Recognizing a loop-rich surface of HycI with a helical minibinder

A surface that mixes exposed hydrocarbon with charged groups poses a chemical problem: a partner must cover the greasy parts while compensating any polar atoms it strips of water. The bacterial hydrogenase 3 maturation protease HycI presents such a site, built mostly from loops in which leucine, methionine and phenylalanine lie among acidic side chains and open stretches of backbone. The structures and binding effects described here all come from computation rather than measurement.

The target sequence is: MKKLVLTVGNELMGDDAAGPLLAKLLEKNPLSNWEVIDGGTTPENYLYRIREMRPDLVLVVDAADMNLPPGSIRLIPPEAIGEHLLMTTHNLPLTYLIRALREFVPQVYLLGIQPRDVLFGLPAFIGVKKAVATVYEKLKQGDLNFDTL

The starting minibinder, 71 residues long, is: SEEDVVELAKLMIDLKNSRTRFEKRSYSRQIVELVARVFGKERQREILEKLREGYKKDDEEARRVFREEMQ

In silico complex, binder last:
Amino acid sequence: MKKLVLTVGNELMGDDAAGPLLAKLLEKNPLSNWEVIDGGTTPENYLYRIREMRPDLVLVVDAADMNLPPGSIRLIPPEAIGEHLLMTTHNLPLTYLIRALREFVPQVYLLGIQPRDVLFGLPAFIGVKKAVATVYEKLKQGDLNFDTL
Amino acid sequence: SEEDVVELAKLMIDLKNSRTRFEKRSYSRQIVELVARVFGKERQREILEKLREGYKKDDEEARRVFREEMQ
Repeated sequence: MKKLVLTVGNELMGDDAAGPLLAKLLEKNPLSNWEVIDGGTTPENYLYRIREMRPDLVLVVDAADMNLPPGSIRLIPPEAIGEHLLMTTHNLPLTYLIRALREFVPQVYLLGIQPRDVLFGLPAFIGVKKAVATVYEKLKQGDLNFDTL
Repeated sequence: SEEDVVELAKLMIDLKNSRTRFEKRSYSRQIVELVARVFGKERQREILEKLREGYKKDDEEARRVFREEMQ
């Protein structure tokens, strides 16, 4: 089973760095059961590369305003995307990225990390950094046992 | 240029007036991109941090910092 973490976010905008921070952690501390792509603000640019990789599962990780305490981690079900969460890459709504991935990836999930603040020039909140570490440890254990939004 | 200072001023007003986290993220991203265009990516983080500190005080402080760094 080939599994990929695709992160989304802007490292220069406070807690929008959640995805990039996870990508850096995985790059520095690789897991044999997971590949990683740091999608930055234009994750759609990697769709061709992901199609060639032929992963069985993609976990998309992004900061998501879920109206929860900062640092909360949730799997976001398809019905919540677009209706309750307006999330975008630089050019596209995140819903389009997920639909494009589902055309050739059997399992696509979205994992949201609740930010405290997404403002230019801010560092990431410690609660978000801790959430990123928790996600990394769960991926190391080889399960997706996260609470659902 | 002074056009860039005017653009920054408009973005900071829009950011202060934003009502949703979506709007706040959008204007912040535009400020991030403006700084990259004016100062290059090597100085982007440094300048953004200085602008954020000025922005917390007032818009005039942020504009002063921006002009000084363009020198």

The binder meets the target mainly through its second and third helices. Each mutant is made from the working design, the best sequence up to that point, and is compared with it.

The V32W substitution, on the binder's second helix, brings a large predicted loss. Val32 rests against target Leu12, Met13 and Phe120, whereas the tryptophan mutant cannot be placed on the target with confidence. Both side chains are hydrophobic, so the likely difficulty is fitting an indole ring into a space suited to valine.

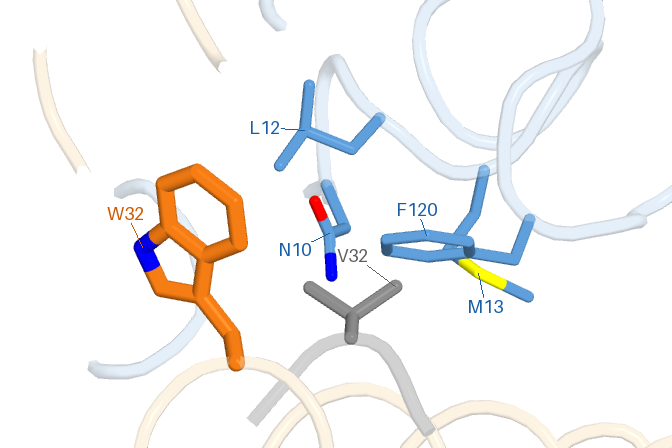
V32W beside target Leu12, Met13 and Phe120, with the old side chain in gray, the new one in orange and target residues in blue. Only one of the repeated predictions is pictured each time, with dashes for its possible hydrogen bonds; the text follows the consensus of the predictions, so the two can differ.

One helical turn away, S28F makes the design far less likely to bind, by the model. Binder Ser28 lies against target Met13, Leu119 and Phe120 and forms a hydrogen bond to the Phe120 backbone. No reliable bound arrangement emerges for the mutant. Phenylalanine lacks the hydroxyl for that bond, and its ring probably holds the helix away from the loop.

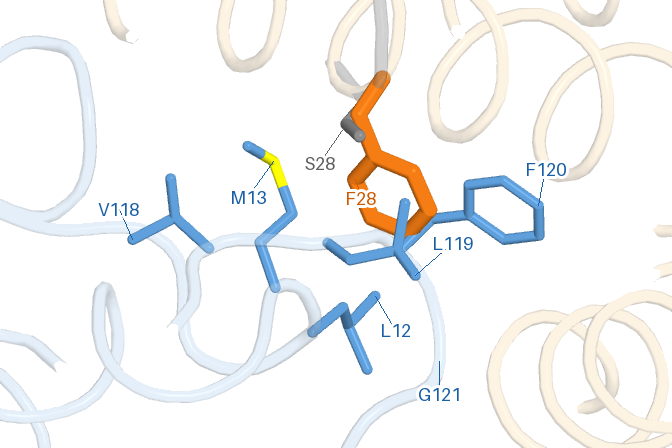
S28F, with the mutant laid onto the earlier design's pose, near target Met13, Val118, Leu119 and Phe120.

The double mutant R25K and R29H, also in the second helix, outperforms the working design in silico. Like the arginine it replaces, Lys25 forms a salt bridge with target Asp16 and touches Val118, and it adds a hydrogen bond to the backbone of target Met87. His29 retains its predecessor's contact with target Met13, extends the packing to Thr41 and Thr89, and hydrogen-bonds to Asn10. A compact polar ring may suit this mixed patch, although the pair does not reveal which substitution matters more. Both are carried forward.

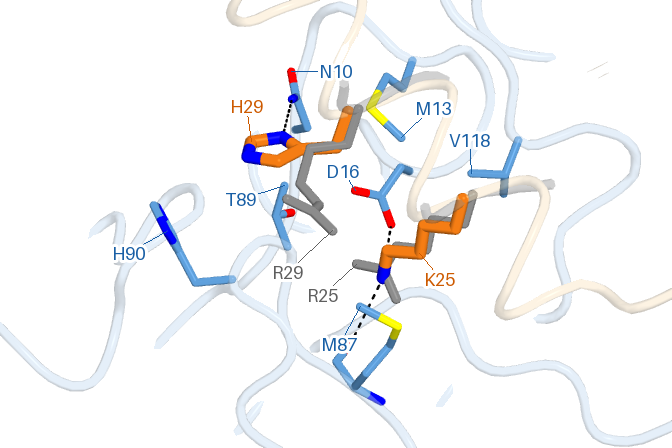
R25K and R29H among target Asn10, Met13, Asp16, Met87 and Thr89.

K25M is computed to be unfavorable. Methionine lies against target Met87 and Val118 but has no ammonium group for the Asp16 salt bridge or the backbone hydrogen bond. Nearby, binder His29 loses its contacts with target Asn10 and Met13. A flexible chain of similar length appears to be insufficient without the charge.

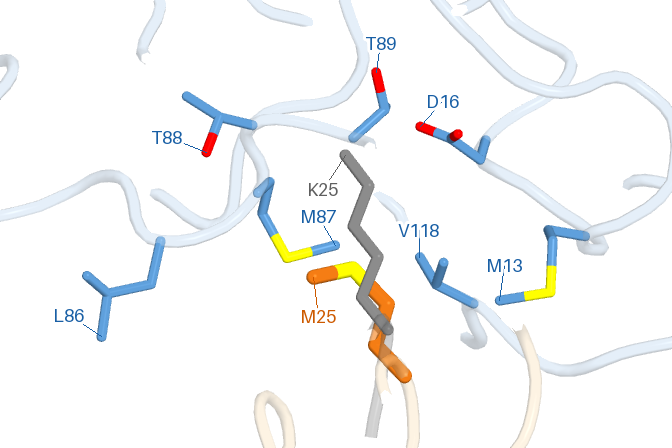
K25M with target Asp16, Met87 and Val118.

On the third helix, L48Y is predicted to be very harmful. Binder Leu48 sits against target Leu12 and Phe120, and with tyrosine the modelled complex becomes too uncertain to interpret. The longer, rigid ring may crowd this junction or force a hydroxyl into nonpolar surroundings.

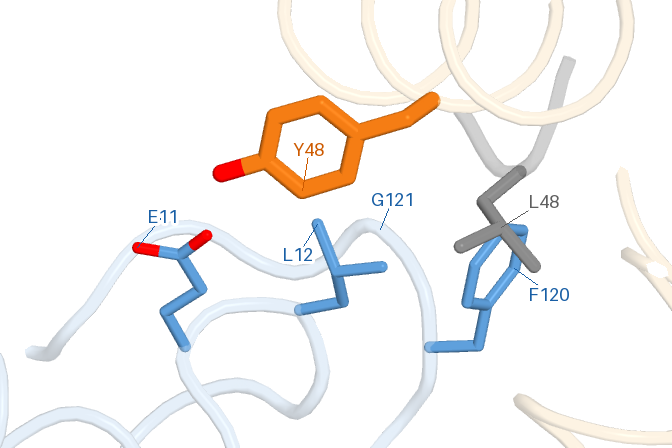
L48Y with target Glu11, Leu12 and Phe120.

R21L, near the start of the second helix, gives a large predicted gain. Binder Arg21 forms a salt bridge with target Asp65, while leucine merely rests against that residue. Elsewhere, binder Lys24 gains contact with target Val118, binder Tyr55 reaches target Leu119, and binder Lys25 shifts its packing from target Val118 to Asp16. An exposed ion pair is often worth little in water, and leucine may steady the helix or let it settle more closely. Leu21 joins the working design.

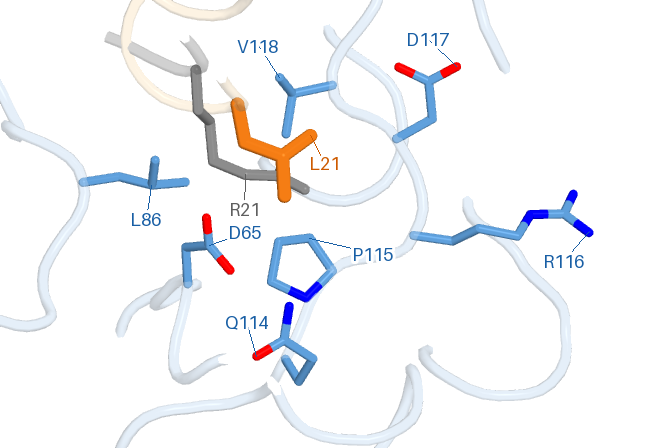
R21L with target Asp65, Pro115 and Val118.

The H29Y mutant underperforms in silico. Both rings touch target Met13, Thr41 and His90, but tyrosine hydrogen-bonds to His90 where histidine bonds to Asn10. Binder Lys24 also loses its contact with target Val118. The larger ring may shift the helix slightly, and the new hydrogen bond apparently does not compensate.

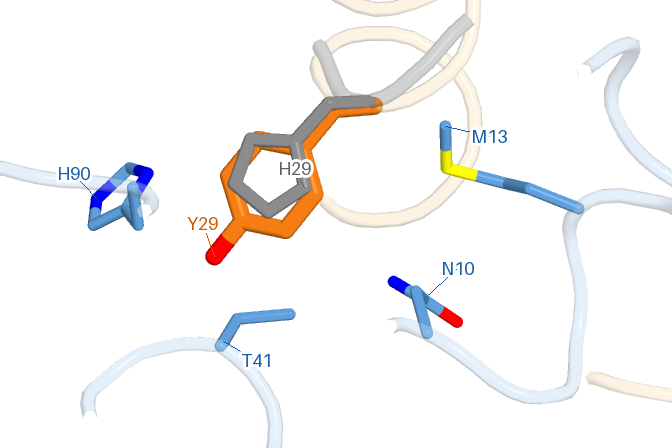
H29Y with target Asn10, Met13, Thr41 and His90.

K25Y is predicted to be harmful. Tyrosine lies against target Met13, Asp16 and Thr89, giving up lysine's salt bridge to Asp16 and hydrogen bond to the Met87 backbone. Binder His29 also parts from target Asn10 and Thr41. Together with the methionine mutant, this suggests that the target's carboxylate needs a positive partner.

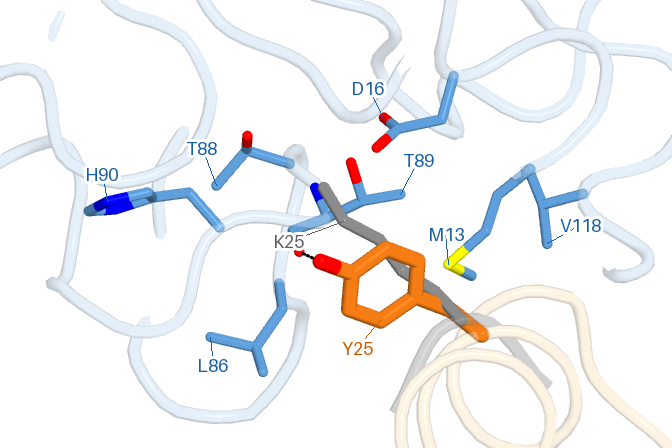
K25Y with target Met13, Asp16 and Thr89.

R52E, in the third helix, is computed to be strongly unfavorable. Binder Arg52 stretches along target Leu119, Phe120, Gly121 and Leu122, hydrogen-bonding to the Gly121 backbone. Glutamate reaches only Phe120 and Leu122 and loses the bond, while binder Ser28 no longer packs against target Phe120. The shorter side chain covers less of the loop and probably pays to bring its charge against hydrocarbon.

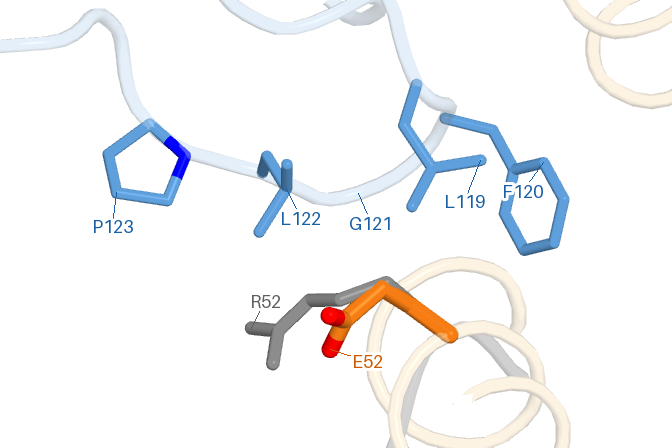
R52E along target Leu119, Phe120, Gly121 and Leu122.

A turn farther along, Y55R leaves the design much less likely to bind, by the model. Binder Tyr55 covers target Leu119 and Phe120. Arginine stays against Phe120 and adds a hydrogen bond to its backbone, but lets go of Leu119. Binder Ser28 loses its packing against both residues, and binder Lys24 its salt bridge with target Asp117. The aromatic ring seems to support the fit of the whole loop.

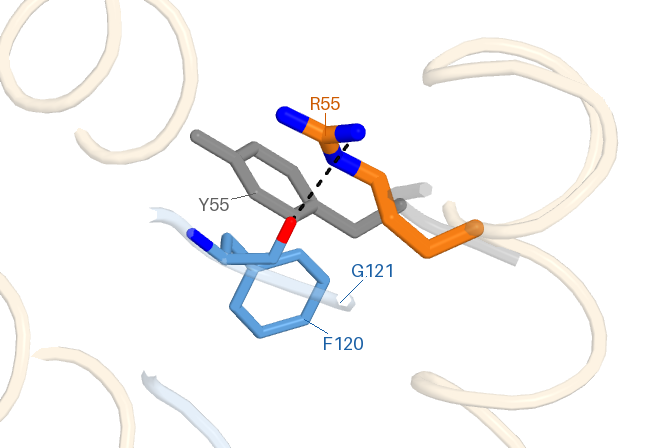
Y55R, with the old binder laid onto the new pose, beside target Phe120 and Gly121.

F22I, early in the second helix, is predicted to be harmless, though no improvement. Binder Phe22 touches target Leu86 and Met87, and isoleucine keeps only the Met87 contact. The ring's extra reach seems to contribute little, and the working design is unchanged.

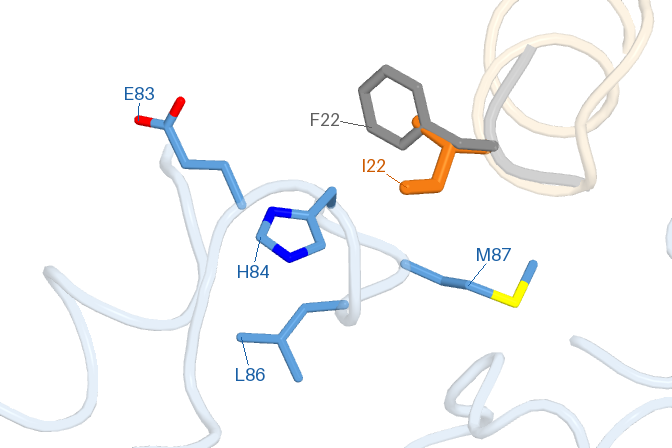
F22I with target His84, Leu86 and Met87.

At the same position, F22R performs about as well as the working design in silico. Arginine keeps the contact with target Leu86 and drops Met87. Tolerance of both a branched hydrocarbon and a charged side chain suggests a position on the solvent-exposed rim. Phe22 stays.

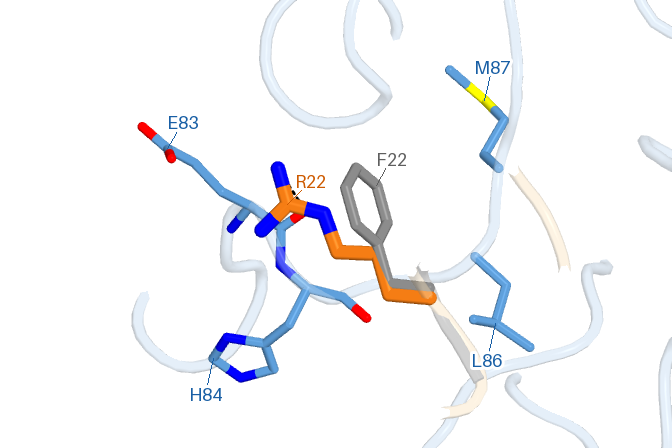
F22R with target Glu83, Leu86 and Met87.

Pairing K10R with F22Y is computed to be neutral. Position 10, in the binder's first helix, has no lasting contact with the target as either lysine or arginine. Tyr22 only grazes target Leu86, and binder His29 loses contact with target His90, at no evident cost. Neither substitution is kept.

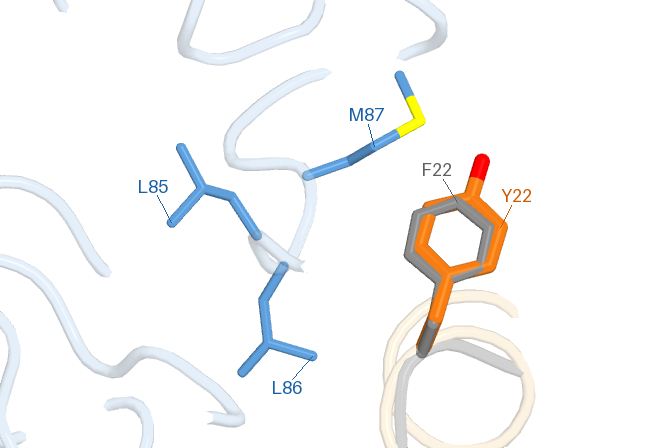
F22Y with target Leu85, Leu86 and Met87.

L15R, in the first helix, results in a predicted loss. Binder Leu15 touches target Leu119 and Phe120, while arginine keeps Leu119, leaves Phe120 and pairs with Asp117. Binder Lys24 meanwhile loses its own salt bridge to target Asp117 and its contact with Val118. The new ion pair thus seems only to replace an existing one, at the price of hydrophobic cover.

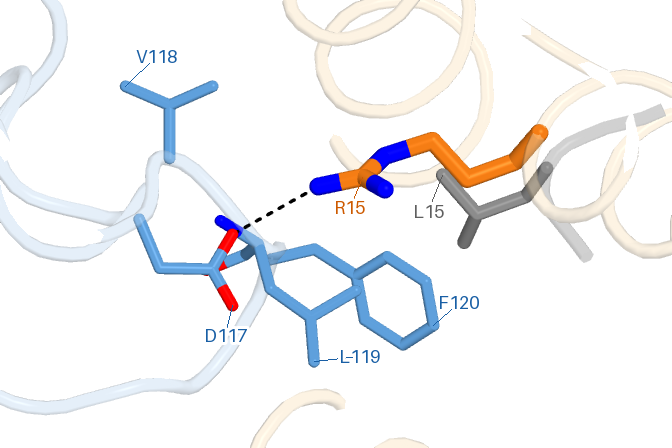
L15R with target Asp117, Leu119 and Phe120.

The mutant combining S28R and R45P greatly underperforms in silico. In the working design, Ser28 hydrogen-bonds to the backbone of target Val118 and Phe120, and Arg45, in the third helix, pairs with target Glu11 and touches Leu12. The mutant yields no trustworthy complex. Arginine may be too large for the serine's place, and proline tends to disrupt a helix, so either or both could be responsible.

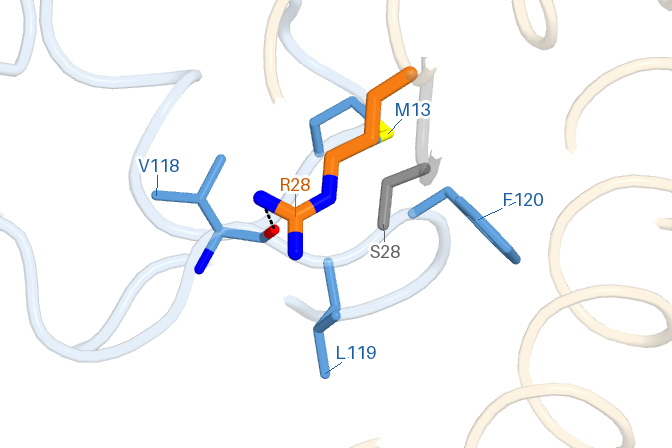
S28R with target Met13, Val118, Leu119 and Phe120.

R52L is predicted to be helpful. Leucine keeps arginine's contacts with target Leu119, Phe120, Gly121 and Leu122, giving up only the hydrogen bond to the Gly121 backbone. Read alongside the glutamate mutant, this suggests that arginine serves mainly through its hydrocarbon stem, and that leucine offers similar cover with no charge to desolvate. Leu52 enters the working design.

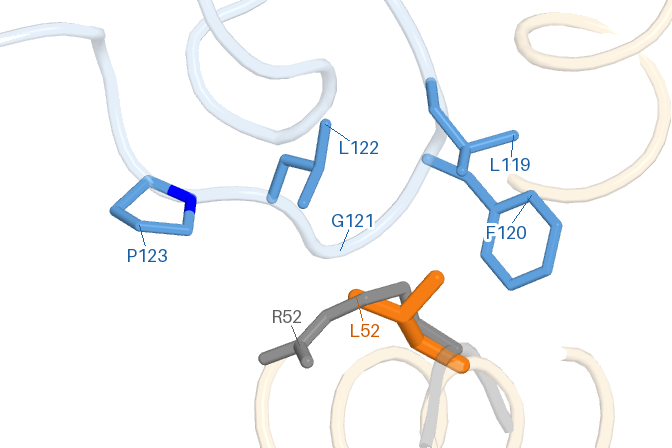
R52L along target Leu119, Phe120, Gly121 and Leu122.

K25R, which restores the starting residue, brings neither a predicted gain nor a loss. Arginine keeps the salt bridge with target Asp16 and adds another with Asp62, plus hydrogen bonds to the backbone of Ala63 and Met87. It leaves target Met13, however, and binder Arg45 loses its pairing with target Glu11. Either cation seems to serve, which hints that His29 drives the earlier paired gain, although the surrounding sequence now differs. Lys25 is retained.

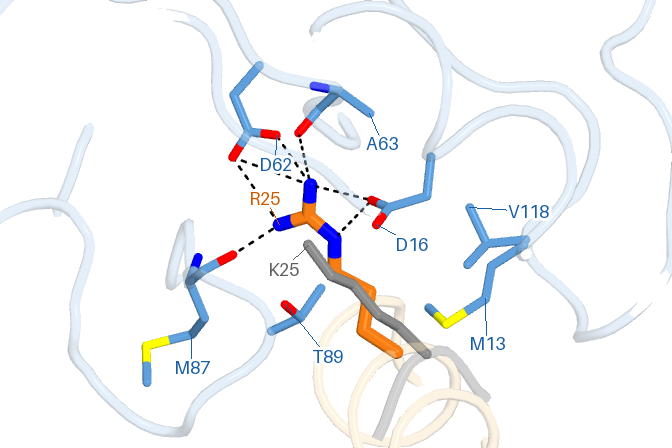
K25R with target Asp16, Asp62, Ala63 and Met87.

With L21Y, the design is about as likely to bind as before, by the model. Tyrosine still touches target Asp65 and also reaches Pro115 and Val118. However, binder Lys25 loses its packing against target Met13 and Asp16, and binder Ser28 its hydrogen bond to target Val118. These changes may cancel, and Leu21 remains.

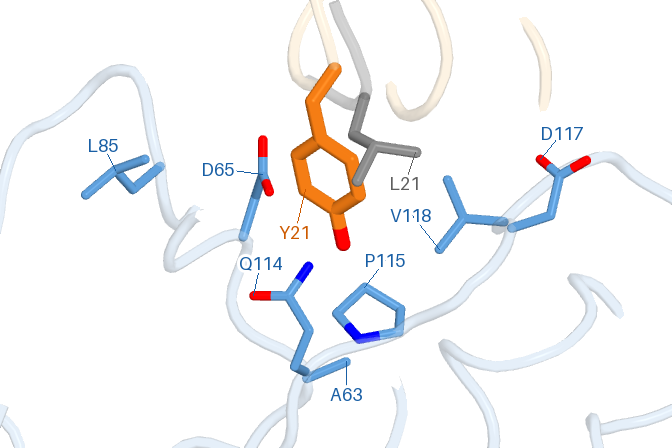
L21Y with target Asp65, Pro115 and Val118.

S28V together with K56Y is computed to be highly unfavorable. Binder Lys56, in the third helix, only brushes target Leu122, whereas binder Ser28 bonds directly to the target backbone. How the mutant would sit on the target is uncertain. Valine's branching and lack of a hydroxyl make it the likelier cause, in keeping with S28F, but the pair does not isolate it.

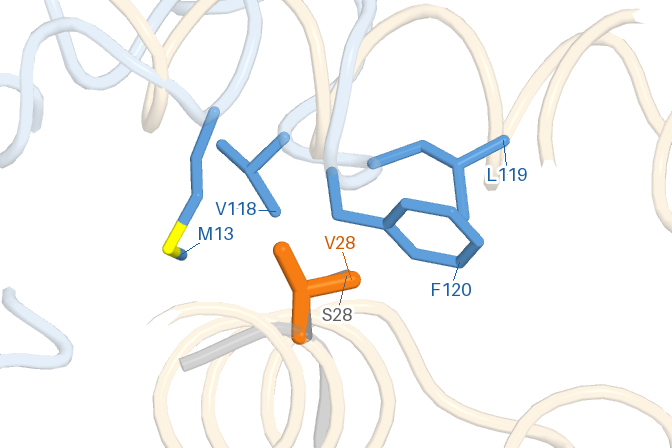
S28V, with the mutant laid onto the earlier design's pose, near target Met13, Val118, Leu119 and Phe120.

The best design of the series carries R21L, R25K, R29H and R52L, and it far outperforms the starting design in silico, with a confidently modelled interface. Its sequence is: SEEDVVELAKLMIDLKNSRTLFEKKSYSHQIVELVARVFGKERQREILEKLLEGYKKDDEEARRVFREEMQ

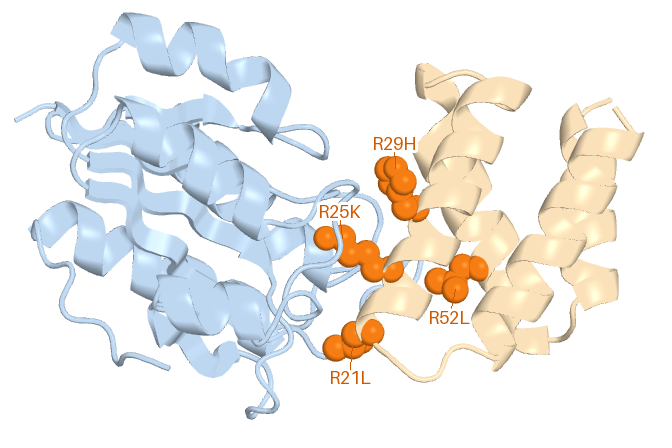
The whole final complex, with the target in pale blue, the binder in pale orange and side chains that differ from the start as orange spheres.

The predictions favor a binder that fits closely around two hydrophobic stretches of the target, Leu12 to Met13 and Leu119 to Leu122. Binder Leu15, Ile31, Val32, Leu48, Leu52 and Tyr55 supply that cover, with aliphatic side chains of moderate size and an aromatic ring at position 55. In their midst, binder position 28 is best served by serine, which is small and can hydrogen-bond to the target backbone.

Around this core, the predictions favor lysine or arginine at binder position 25 to meet target Asp16, histidine at 29, and leucine or tyrosine over arginine at 21. Binder Lys24 and Arg45 pair with target Asp117 and Glu11, though neither is varied alone, and binder position 22 accepts diverse side chains. The changes to avoid are large rings at binder positions 28, 32 and 48, tyrosine at 29, a neutral residue at 25, and charge at 15, 52 or 55. On this surface, an added salt bridge or hydrogen bond is not expected to repay the loss of close hydrophobic packing around target Phe120.